# Mutating a minibinder against a GIY-YIG nuclease family protein

The target, a GIY-YIG nuclease family protein from Gammaproteobacteria: MEELKVKLERATNEKDRALSMAQLTRSGYVYVISNKGSFGENVYKIGMTRRLEPLDRVRELSGASVPFHFDVHALIPSDDAPSLENRLHTKFASKRVNKVNQRREFFKLTIKEIEEALTEFIDTDFNIVSDITSEQYEESLLLEEELTE

The starting binder, 80 residues long: DKELKEVLIFLAKNMSPSQRKRFIKLIEEVGEENFDDFLEIMKIAYQQYKENGFSRDPDDFIDDLLDQLETFIKIVKKNQ

Co-folded model of the target and the binder:
Amino acid sequence: MEELKVKLERATNEKDRALSMAQLTRSGYVYVISNKGSFGENVYKIGMTRRLEPLDRVRELSGASVPFHFDVHALIPSDDAPSLENRLHTKFASKRVNKVNQRREFFKLTIKEIEEALTEFIDTDFNIVSDITSEQYEESLLLEEELTE
Amino acid sequence: DKELKEVLIFLAKNMSPSQRKRFIKLIEEVGEENFDDFLEIMKIAYQQYKENGFSRDPDDFIDDLLDQLETFIKIVKKNQ
């Protein structure tokens, strides 16, 4: 961080400054999220954000045209989040859910497949959560059963 | 500038009304002093998107670009 700030301060032309700013903003998070109620089992969105609070991005996605909130399986900090996202997208290209309307970042995968790819691509420890209860979705199912009885 | 024209056409075609409103606000905030850097960041981001085969959803790319421009503005104003 401080080294990039010094480099930015010493940049003498527009292109060098823009390249330094692009490097400064590459730090962020790659996220692995699911929405079982909206998209079913074994469908994950793999994306990235440069926000200081990556959960703000997930909340924003949860507010857009989906009936349930996204569940977070992993938040991977990276000094080059765009590159990590691209490597994952490239590795899983054949697994994309074939939906037309600009939802090309969803993949039909298992958590184990994602974990193996992350282990290959990063050399630091990370946590990925496989068993997440979608509380609102599960409650909706229980209420539906009660109504039919 | 051909590269700038390309990114501006992409944004005009794909921005939602709320994204456009946010973009205009960022243009007003950046000011004349840093505007050339602002435009260069836009061009670099779009070239990277093209090189990756436009694999990201346009909405996600645009939101990320707007976040990146907002961060740039915060950095340059902090260093005034």

The site had a largely nonpolar helical face, including target Ala18, Met21 and Thr25, and a basic region, including target Lys45, Arg50, Arg51 and Arg57. Binder helices 3 and 4 covered these surfaces, while the loop between them reached target Met48, Glu85 and residues 103 to 105. All structures and binding effects described here came from computation, not experiment.

Each trial mutated the working design, meaning the best binder up to that point.

## Trial 1: glutamate 40 to tyrosine, aspartate 57 to arginine

Binder Glu40, in helix 3, rested against target Ala18. Asp57, in the binder's loop, formed a salt bridge with target Arg103 and hydrogen bonds with target Arg104 and Glu105. With both mutations, the binder was predicted to hold the target less firmly, and no reliable pose emerged. An arginine facing arginines may have been repelled, but neither mutation was tested alone.

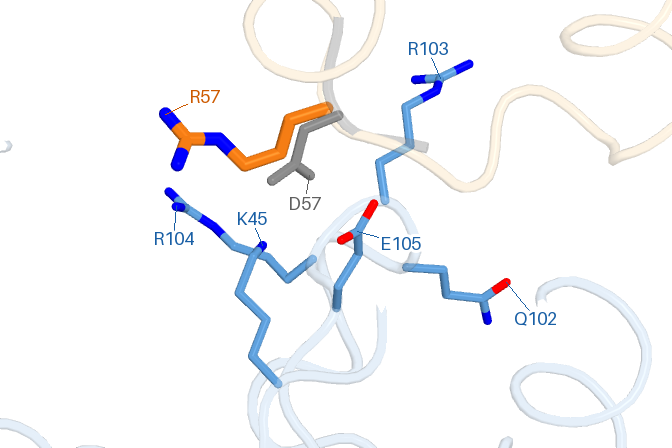
Aspartate 57 to arginine, with the old side chain gray, the new one orange, and target Lys45 and Gln102 to Glu105 blue. Dashes in these pictures mark polar contacts in a single prediction; some don't hold up in repeat predictions, and the text doesn't count them.

## Trial 2: aspartate 57 to asparagine, isoleucine 75 to tryptophan

Binder Asp57 paired with target Arg103, and Ile75, in helix 4, touched target Leu24. For predicted binding, these replacements were harmful. The binder could not be placed with confidence. Asparagine keeps aspartate's shape without its charge, so the lost salt bridge may have mattered, as may tryptophan's bulk.

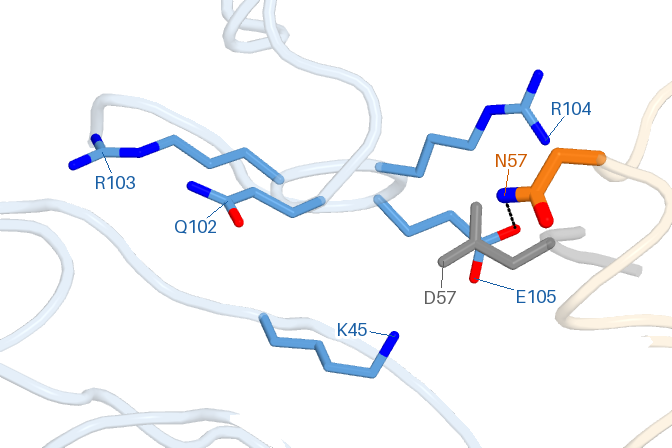
Aspartate 57 to asparagine, near target Lys45, Arg103, Arg104 and Glu105.

## Trial 3: glutamate 40 to isoleucine, aspartate 64 to asparagine

Binder Glu40 touched target Ala18, while Asp64, in helix 4, lay against target Met48 and paired with target Arg50. Replacing both reduced predicted binding and left the pose uncertain. Losing the attraction to Arg50 was one plausible cause. The starting binder remained the working design.

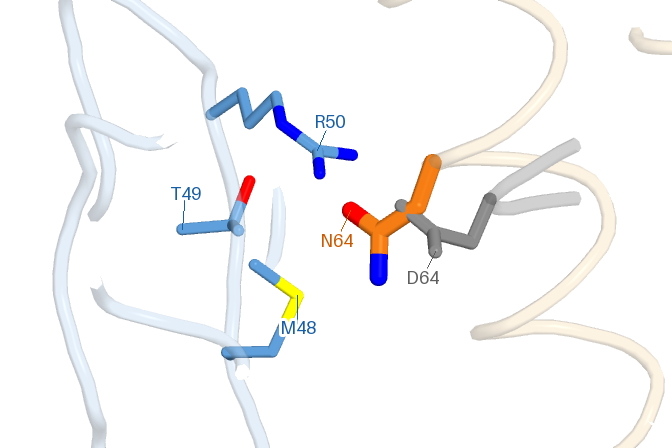
Aspartate 64 to asparagine, beside target Met48, Thr49 and Arg50.

## Trial 4: alanine 45 to valine, arginine 56 to glutamine

Binder Ala45, in helix 3, had no lasting target contact. Arg56, in the loop, touched target Met48 and formed salt bridges with target Glu85 and Glu105. With valine and glutamine introduced, the computed affinity rose, and both entered the working design.

Val45 only grazed target Arg50, and Gln56 kept the Met48 contact without the salt bridges. Binder Asn52 now reached target Pro82, and binder Ser55 met target Asn86 and hydrogen-bonded to target His89. A shorter, neutral residue at 56 may have let the loop settle differently, although this trial could not separate the mutations.

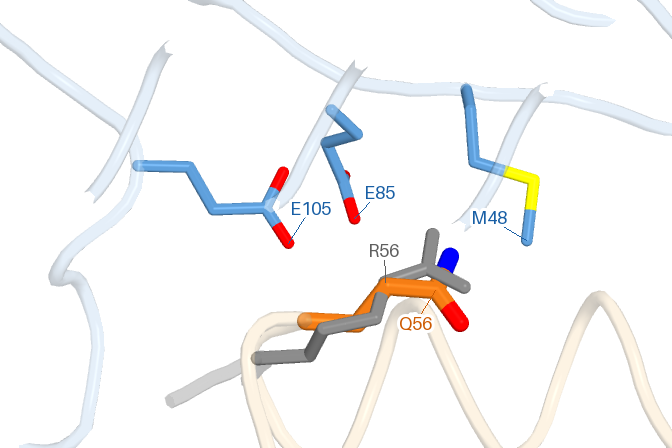
Arginine 56 to glutamine, with target Met48, Glu85 and Glu105.

## Trial 5: isoleucine 9 to lysine

Binder Ile9 sat in helix 1, away from the target. Upon its mutation to lysine, the complex was predicted to form about as readily. Lys9 made no stable target contact either, which probably explained the result, and it was not kept.

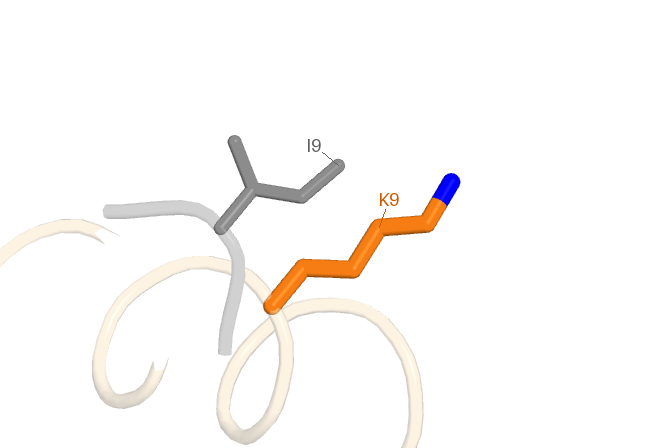
Isoleucine 9 to lysine, with no target residue close enough to draw.

## Trial 6: aspartate 67 to glutamate

Binder Asp67, in helix 4, formed a salt bridge with target Arg51. With glutamate there, the modelled binder held the target less firmly, so aspartate stayed.

The salt bridge survived, but the binder shifted, losing contacts with target Pro82 and Met48 and a hydrogen bond to target His89. Accommodating one extra methylene group may have displaced the distant loop.

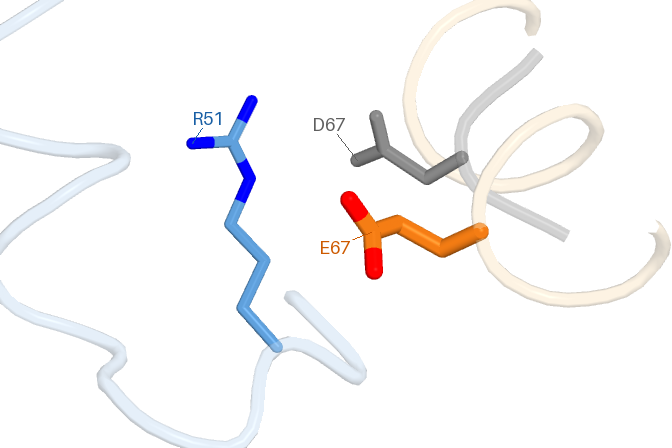
Aspartate 67 to glutamate, beside target Arg51.

## Trial 7: glutamine 56 to arginine, aspartate 63 to glutamine

Binder Gln56 touched target Met48. Asp63, in helix 4, paired with target Arg57 but also lay near the like-charged target Glu60. For predicted binding, the two mutations were very harmful and were discarded. No dependable pose was found. Any relief from repulsion by Glu60 apparently failed to offset the costs.

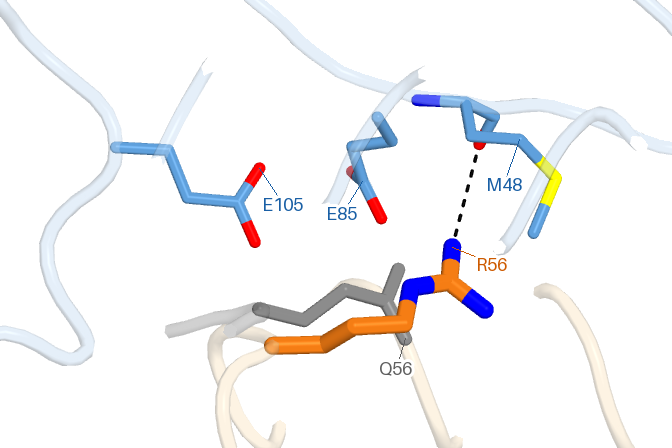
Glutamine 56 to arginine, with target Met48, Glu85 and Glu105.

## Trial 8: aspartate 63 to tryptophan

Here binder Asp63, the partner of target Arg57, was changed alone. Relative to the working design, tryptophan greatly reduced predicted binding and was dropped. The variant had no reliable pose. Removing the salt bridge was a likely cause, shared with the previous trial, though the large ring may also have crowded the site.

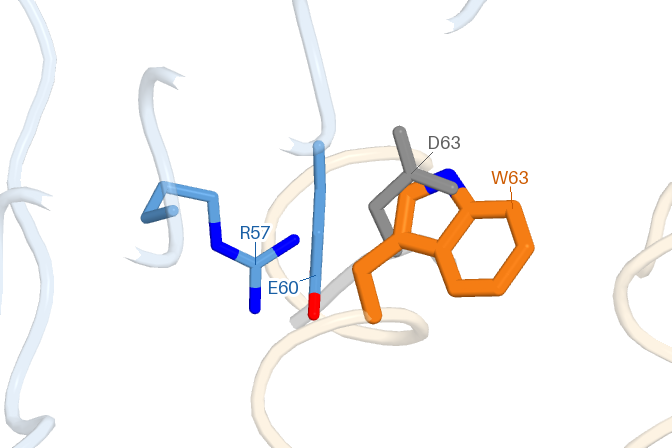
Aspartate 63 to tryptophan, near target Arg57 and Glu60.

## Trial 9: glutamine 56 to arginine

Binder Gln56, against target Met48, reverted to arginine while Val45 stayed. With arginine reintroduced, the computed affinity fell, so glutamine was retained.

Arg56 paired with target Glu85, but the binder moved and lost contacts with target Met48, Pro82, Asn86 and His89. This isolated a benefit of glutamine, probably through the seating of the loop. The steeper fall in trial 7 suggested that replacing Asp63 had carried its own cost.

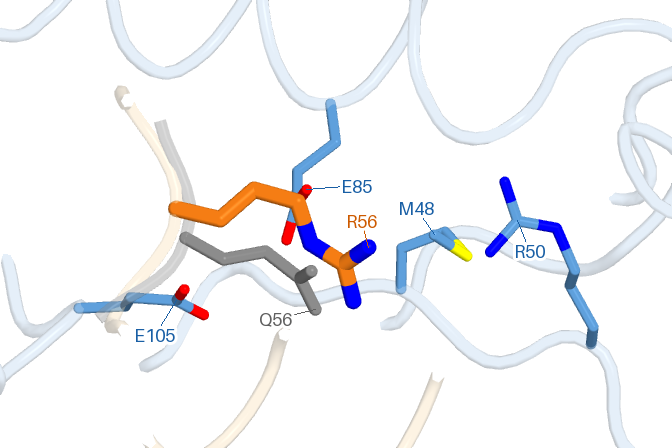
Glutamine 56 to arginine, among target Met48, Arg50, Glu85 and Glu105.

## Trial 10: glutamine 68 to tyrosine

Binder Gln68, in helix 4, leaned on target Arg50. Upon its mutation to tyrosine, the complex was predicted to form more readily, and Tyr68 joined the working design.

Tyr68 lay against target Met21, Thr25 and Arg50 and hydrogen-bonded to the Met21 backbone. Binder Phe72 also gained contact with target Ala18. Tyrosine probably suited this spot because its ring offered a broad packing surface and its hydroxyl a polar tip.

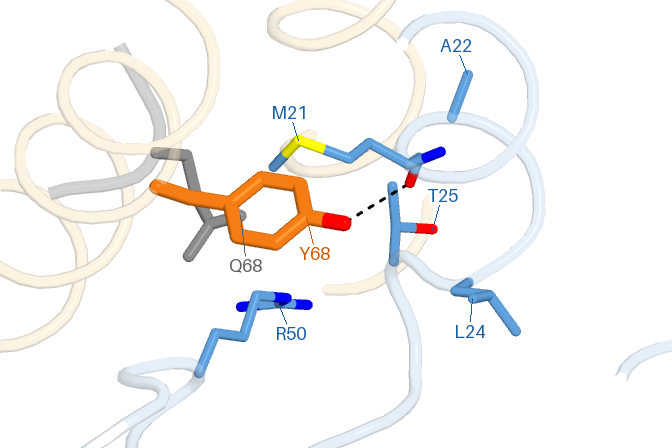
Glutamine 68 to tyrosine, with target Met21, Thr25 and Arg50.

## Trial 11: glutamine 56 to lysine

Binder Gln56 still rested on target Met48. With lysine there, the binder was expected to hold the target far less firmly, and the mutation was rejected.

Lys56 left Met48 for salt bridges with target Glu85 and Glu105, and binder Asp37 gained one with target Arg17. However, the pose shifted, breaking hydrogen bonds from binder Ser55 to target His89 and binder Tyr68 to target Met21. As with arginine, a positive charge seemed to draw the binder out of a better arrangement.

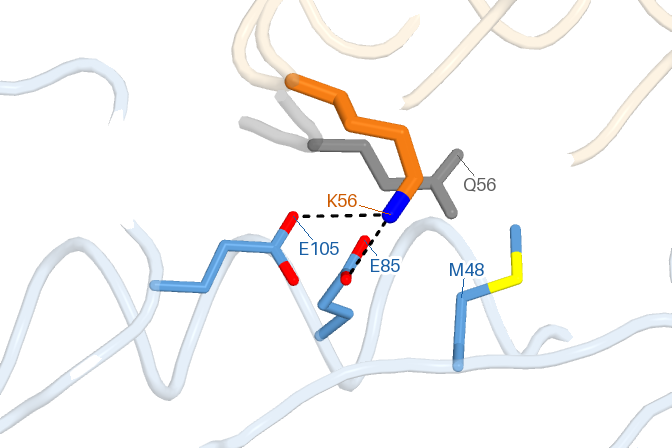
Glutamine 56 to lysine, with target Met48, Glu85 and Glu105.

## Trial 12: aspartate 57 to tryptophan, isoleucine 75 to tyrosine

By now binder Asp57 had a salt bridge to target Arg104 and hydrogen bonds to target Arg104 and Glu105, while binder Ile75 touched target Met21. For predicted binding, the aromatic pair was very harmful and was set aside. No trustworthy pose emerged. Disrupting Asp57's polar contacts would fit trials 1 and 2 as well, but a second mutation was always present.

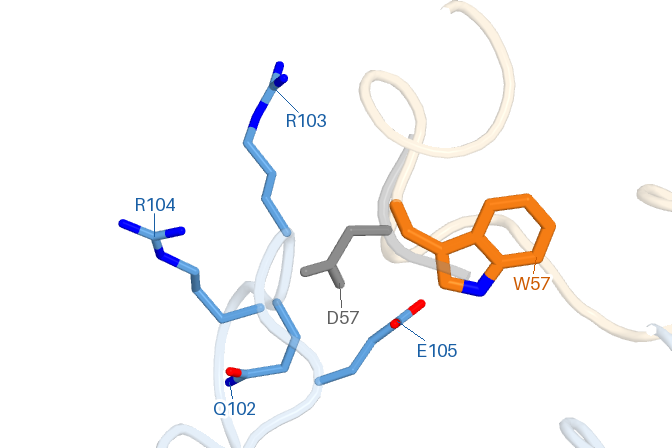
Aspartate 57 to tryptophan, beside target Gln102 to Glu105.

## Trial 13: serine 55 to leucine, aspartate 64 to glutamine

Binder Ser55 touched target Asn86 and hydrogen-bonded to target His89. Binder Asp64 held target Arg50 through a salt bridge and a hydrogen bond to its backbone. Together the mutations sharply reduced predicted binding, and neither was kept. The pose was unresolved, but the missing hydroxyl, the missing charge or both could have been responsible.

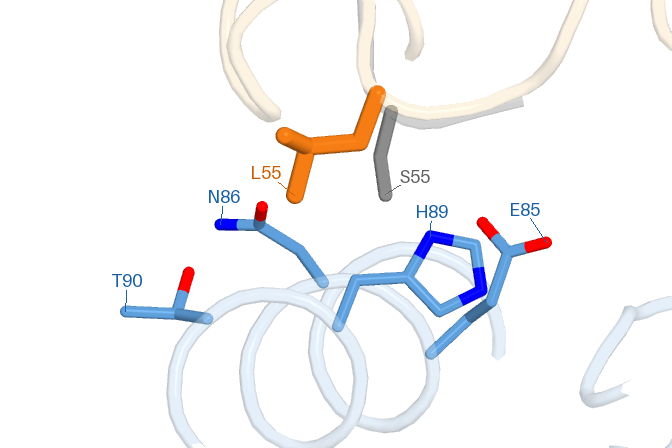
Serine 55 to leucine, laid onto the working design's pose, near target Glu85, Asn86, His89 and Thr90.

## Trial 14: aspartate 37 to asparagine, isoleucine 41 to methionine

In binder helix 3, Asp37 brushed target Ala18 and Ile41 touched target Ala22. With both mutations introduced, the computed affinity held roughly steady, and the working design was unchanged.

Asn37 met target Glu14 and Ala18, and Met41 spread over target Ala18, Met21 and Ala22, but binder Phe72 lost its contact with Ala18. Gains and losses may have cancelled.

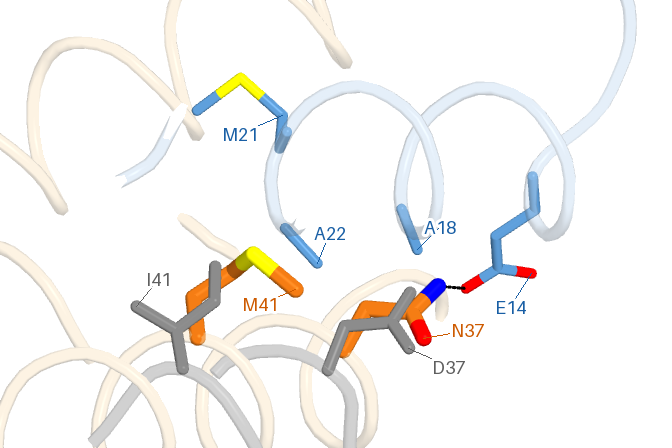
Isoleucine 41 to methionine and aspartate 37 to asparagine, with target Glu14, Ala18, Met21 and Ala22.

## Trial 15: lysine 2 to glutamate, phenylalanine 10 to tyrosine

Neither Lys2 nor Phe10, in binder helix 1, had a persistent target contact. Upon their mutation, the complex was predicted to form more readily, and both changes were carried forward. Glu2 and Tyr10 also stayed off the interface, so contacts did not explain the gain.

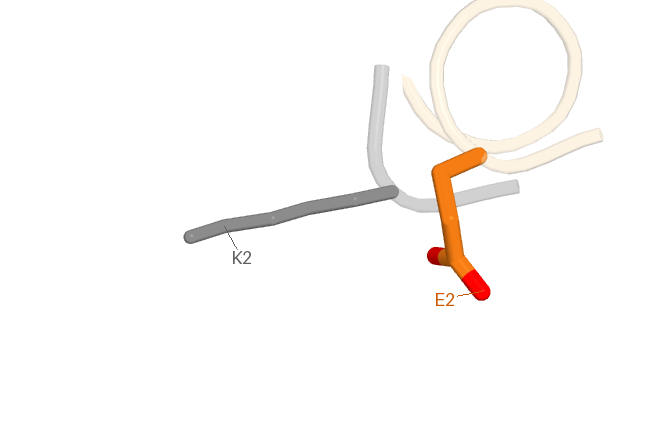
Lysine 2 to glutamate, with no target residue near enough to show.

## Trial 16: tyrosine 68 to aspartate, threonine 71 to lysine

Binder Tyr68 spanned target Met21, Thr25 and Arg50, whereas Thr71, a turn further along helix 4, no longer had a stable contact. With both mutations, the modelled binder held the target far less firmly, and they were dropped. It could not be positioned reliably. Losing the ring was a likely cause, although lysine near a basic surface may have contributed.

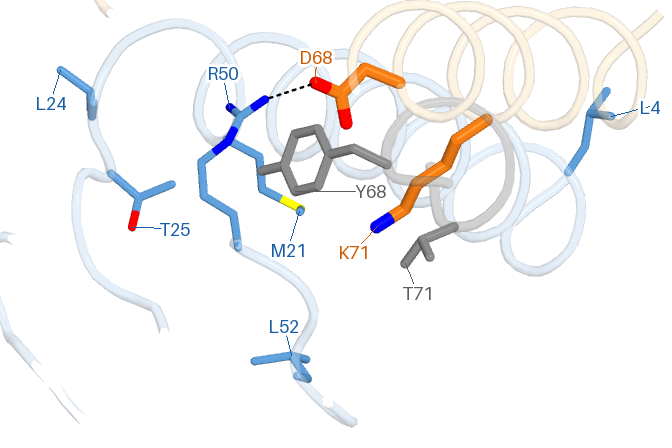
Tyrosine 68 to aspartate and threonine 71 to lysine, near target Met21, Leu24, Thr25 and Arg50.

## Trial 17: isoleucine 41 to methionine

Binder Ile41 now lay against target Met21. For predicted binding, methionine alone was very harmful, so isoleucine stayed.

Met41 touched the same residue, leaving the loss unexplained by contacts. Methionine had been tolerated in trial 14, but alongside Asn37 and before the helix 1 mutations, so its effect apparently depended on the rest of the binder.

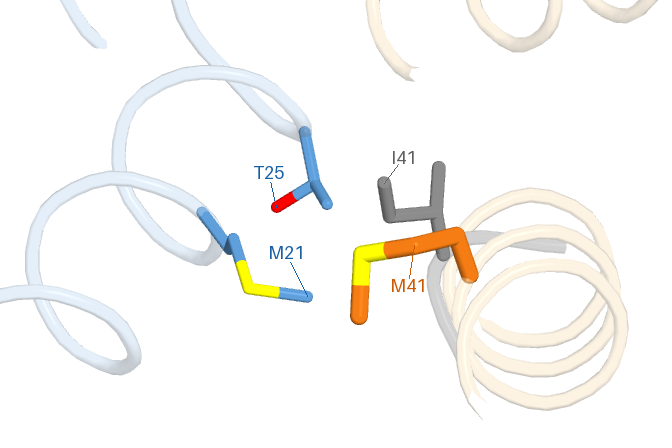
Isoleucine 41 to methionine, beside target Met21 and Thr25.

## The resulting design

The best design overall: DEELKEVLIYLAKNMSPSQRKRFIKLIEEVGEENFDDFLEIMKIVYQQYKENGFSQDPDDFIDDLLDYLETFIKIVKKNQ

It carried lysine 2 to glutamate, phenylalanine 10 to tyrosine, alanine 45 to valine, arginine 56 to glutamine and glutamine 68 to tyrosine. It was predicted to bind far better than the starting binder, with a confidently modelled interface.

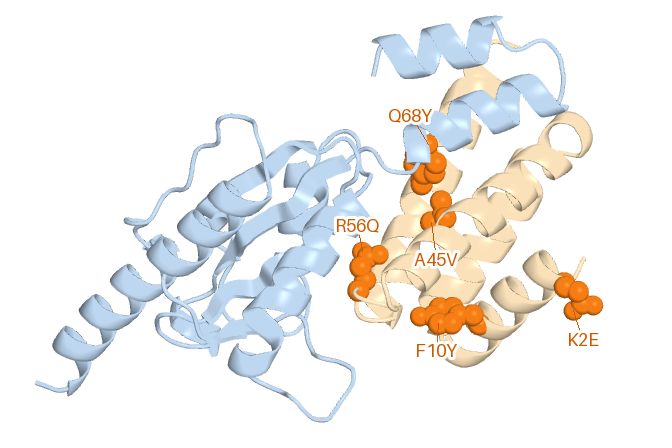
The whole final complex, with the target pale blue, the binder pale orange and the mutated side chains as orange spheres.

## What the predictions favored

The predictions favored acidic side chains along helix 4. Binder Asp60 paired with target Lys45 and Arg57, and binder Asp63, Asp64 and Asp67 with target Arg57, Arg50 and Arg51, respectively. Length mattered at 67, where even glutamate was disfavored.

Against the target's helical face, they favored an aromatic ring with a hydrogen-bonding tip at binder position 68, accompanied by nonpolar Ile41, Ile44, Val45 and Phe72. In the binder's loop they favored neutral glutamine at 56, flanked by small, polar Ser55 and Asp57. The evidence for positions 55, 57 and 64 came only from paired mutations, and Asp60 was never varied.

The changes to avoid were a positive charge at 56, removal of the interface aspartates or Tyr68, methionine alone at 41 and, less certainly, bulky loop residues. Extra salt bridges did not improve predicted binding when they came with a shifted pose and lost loop contacts.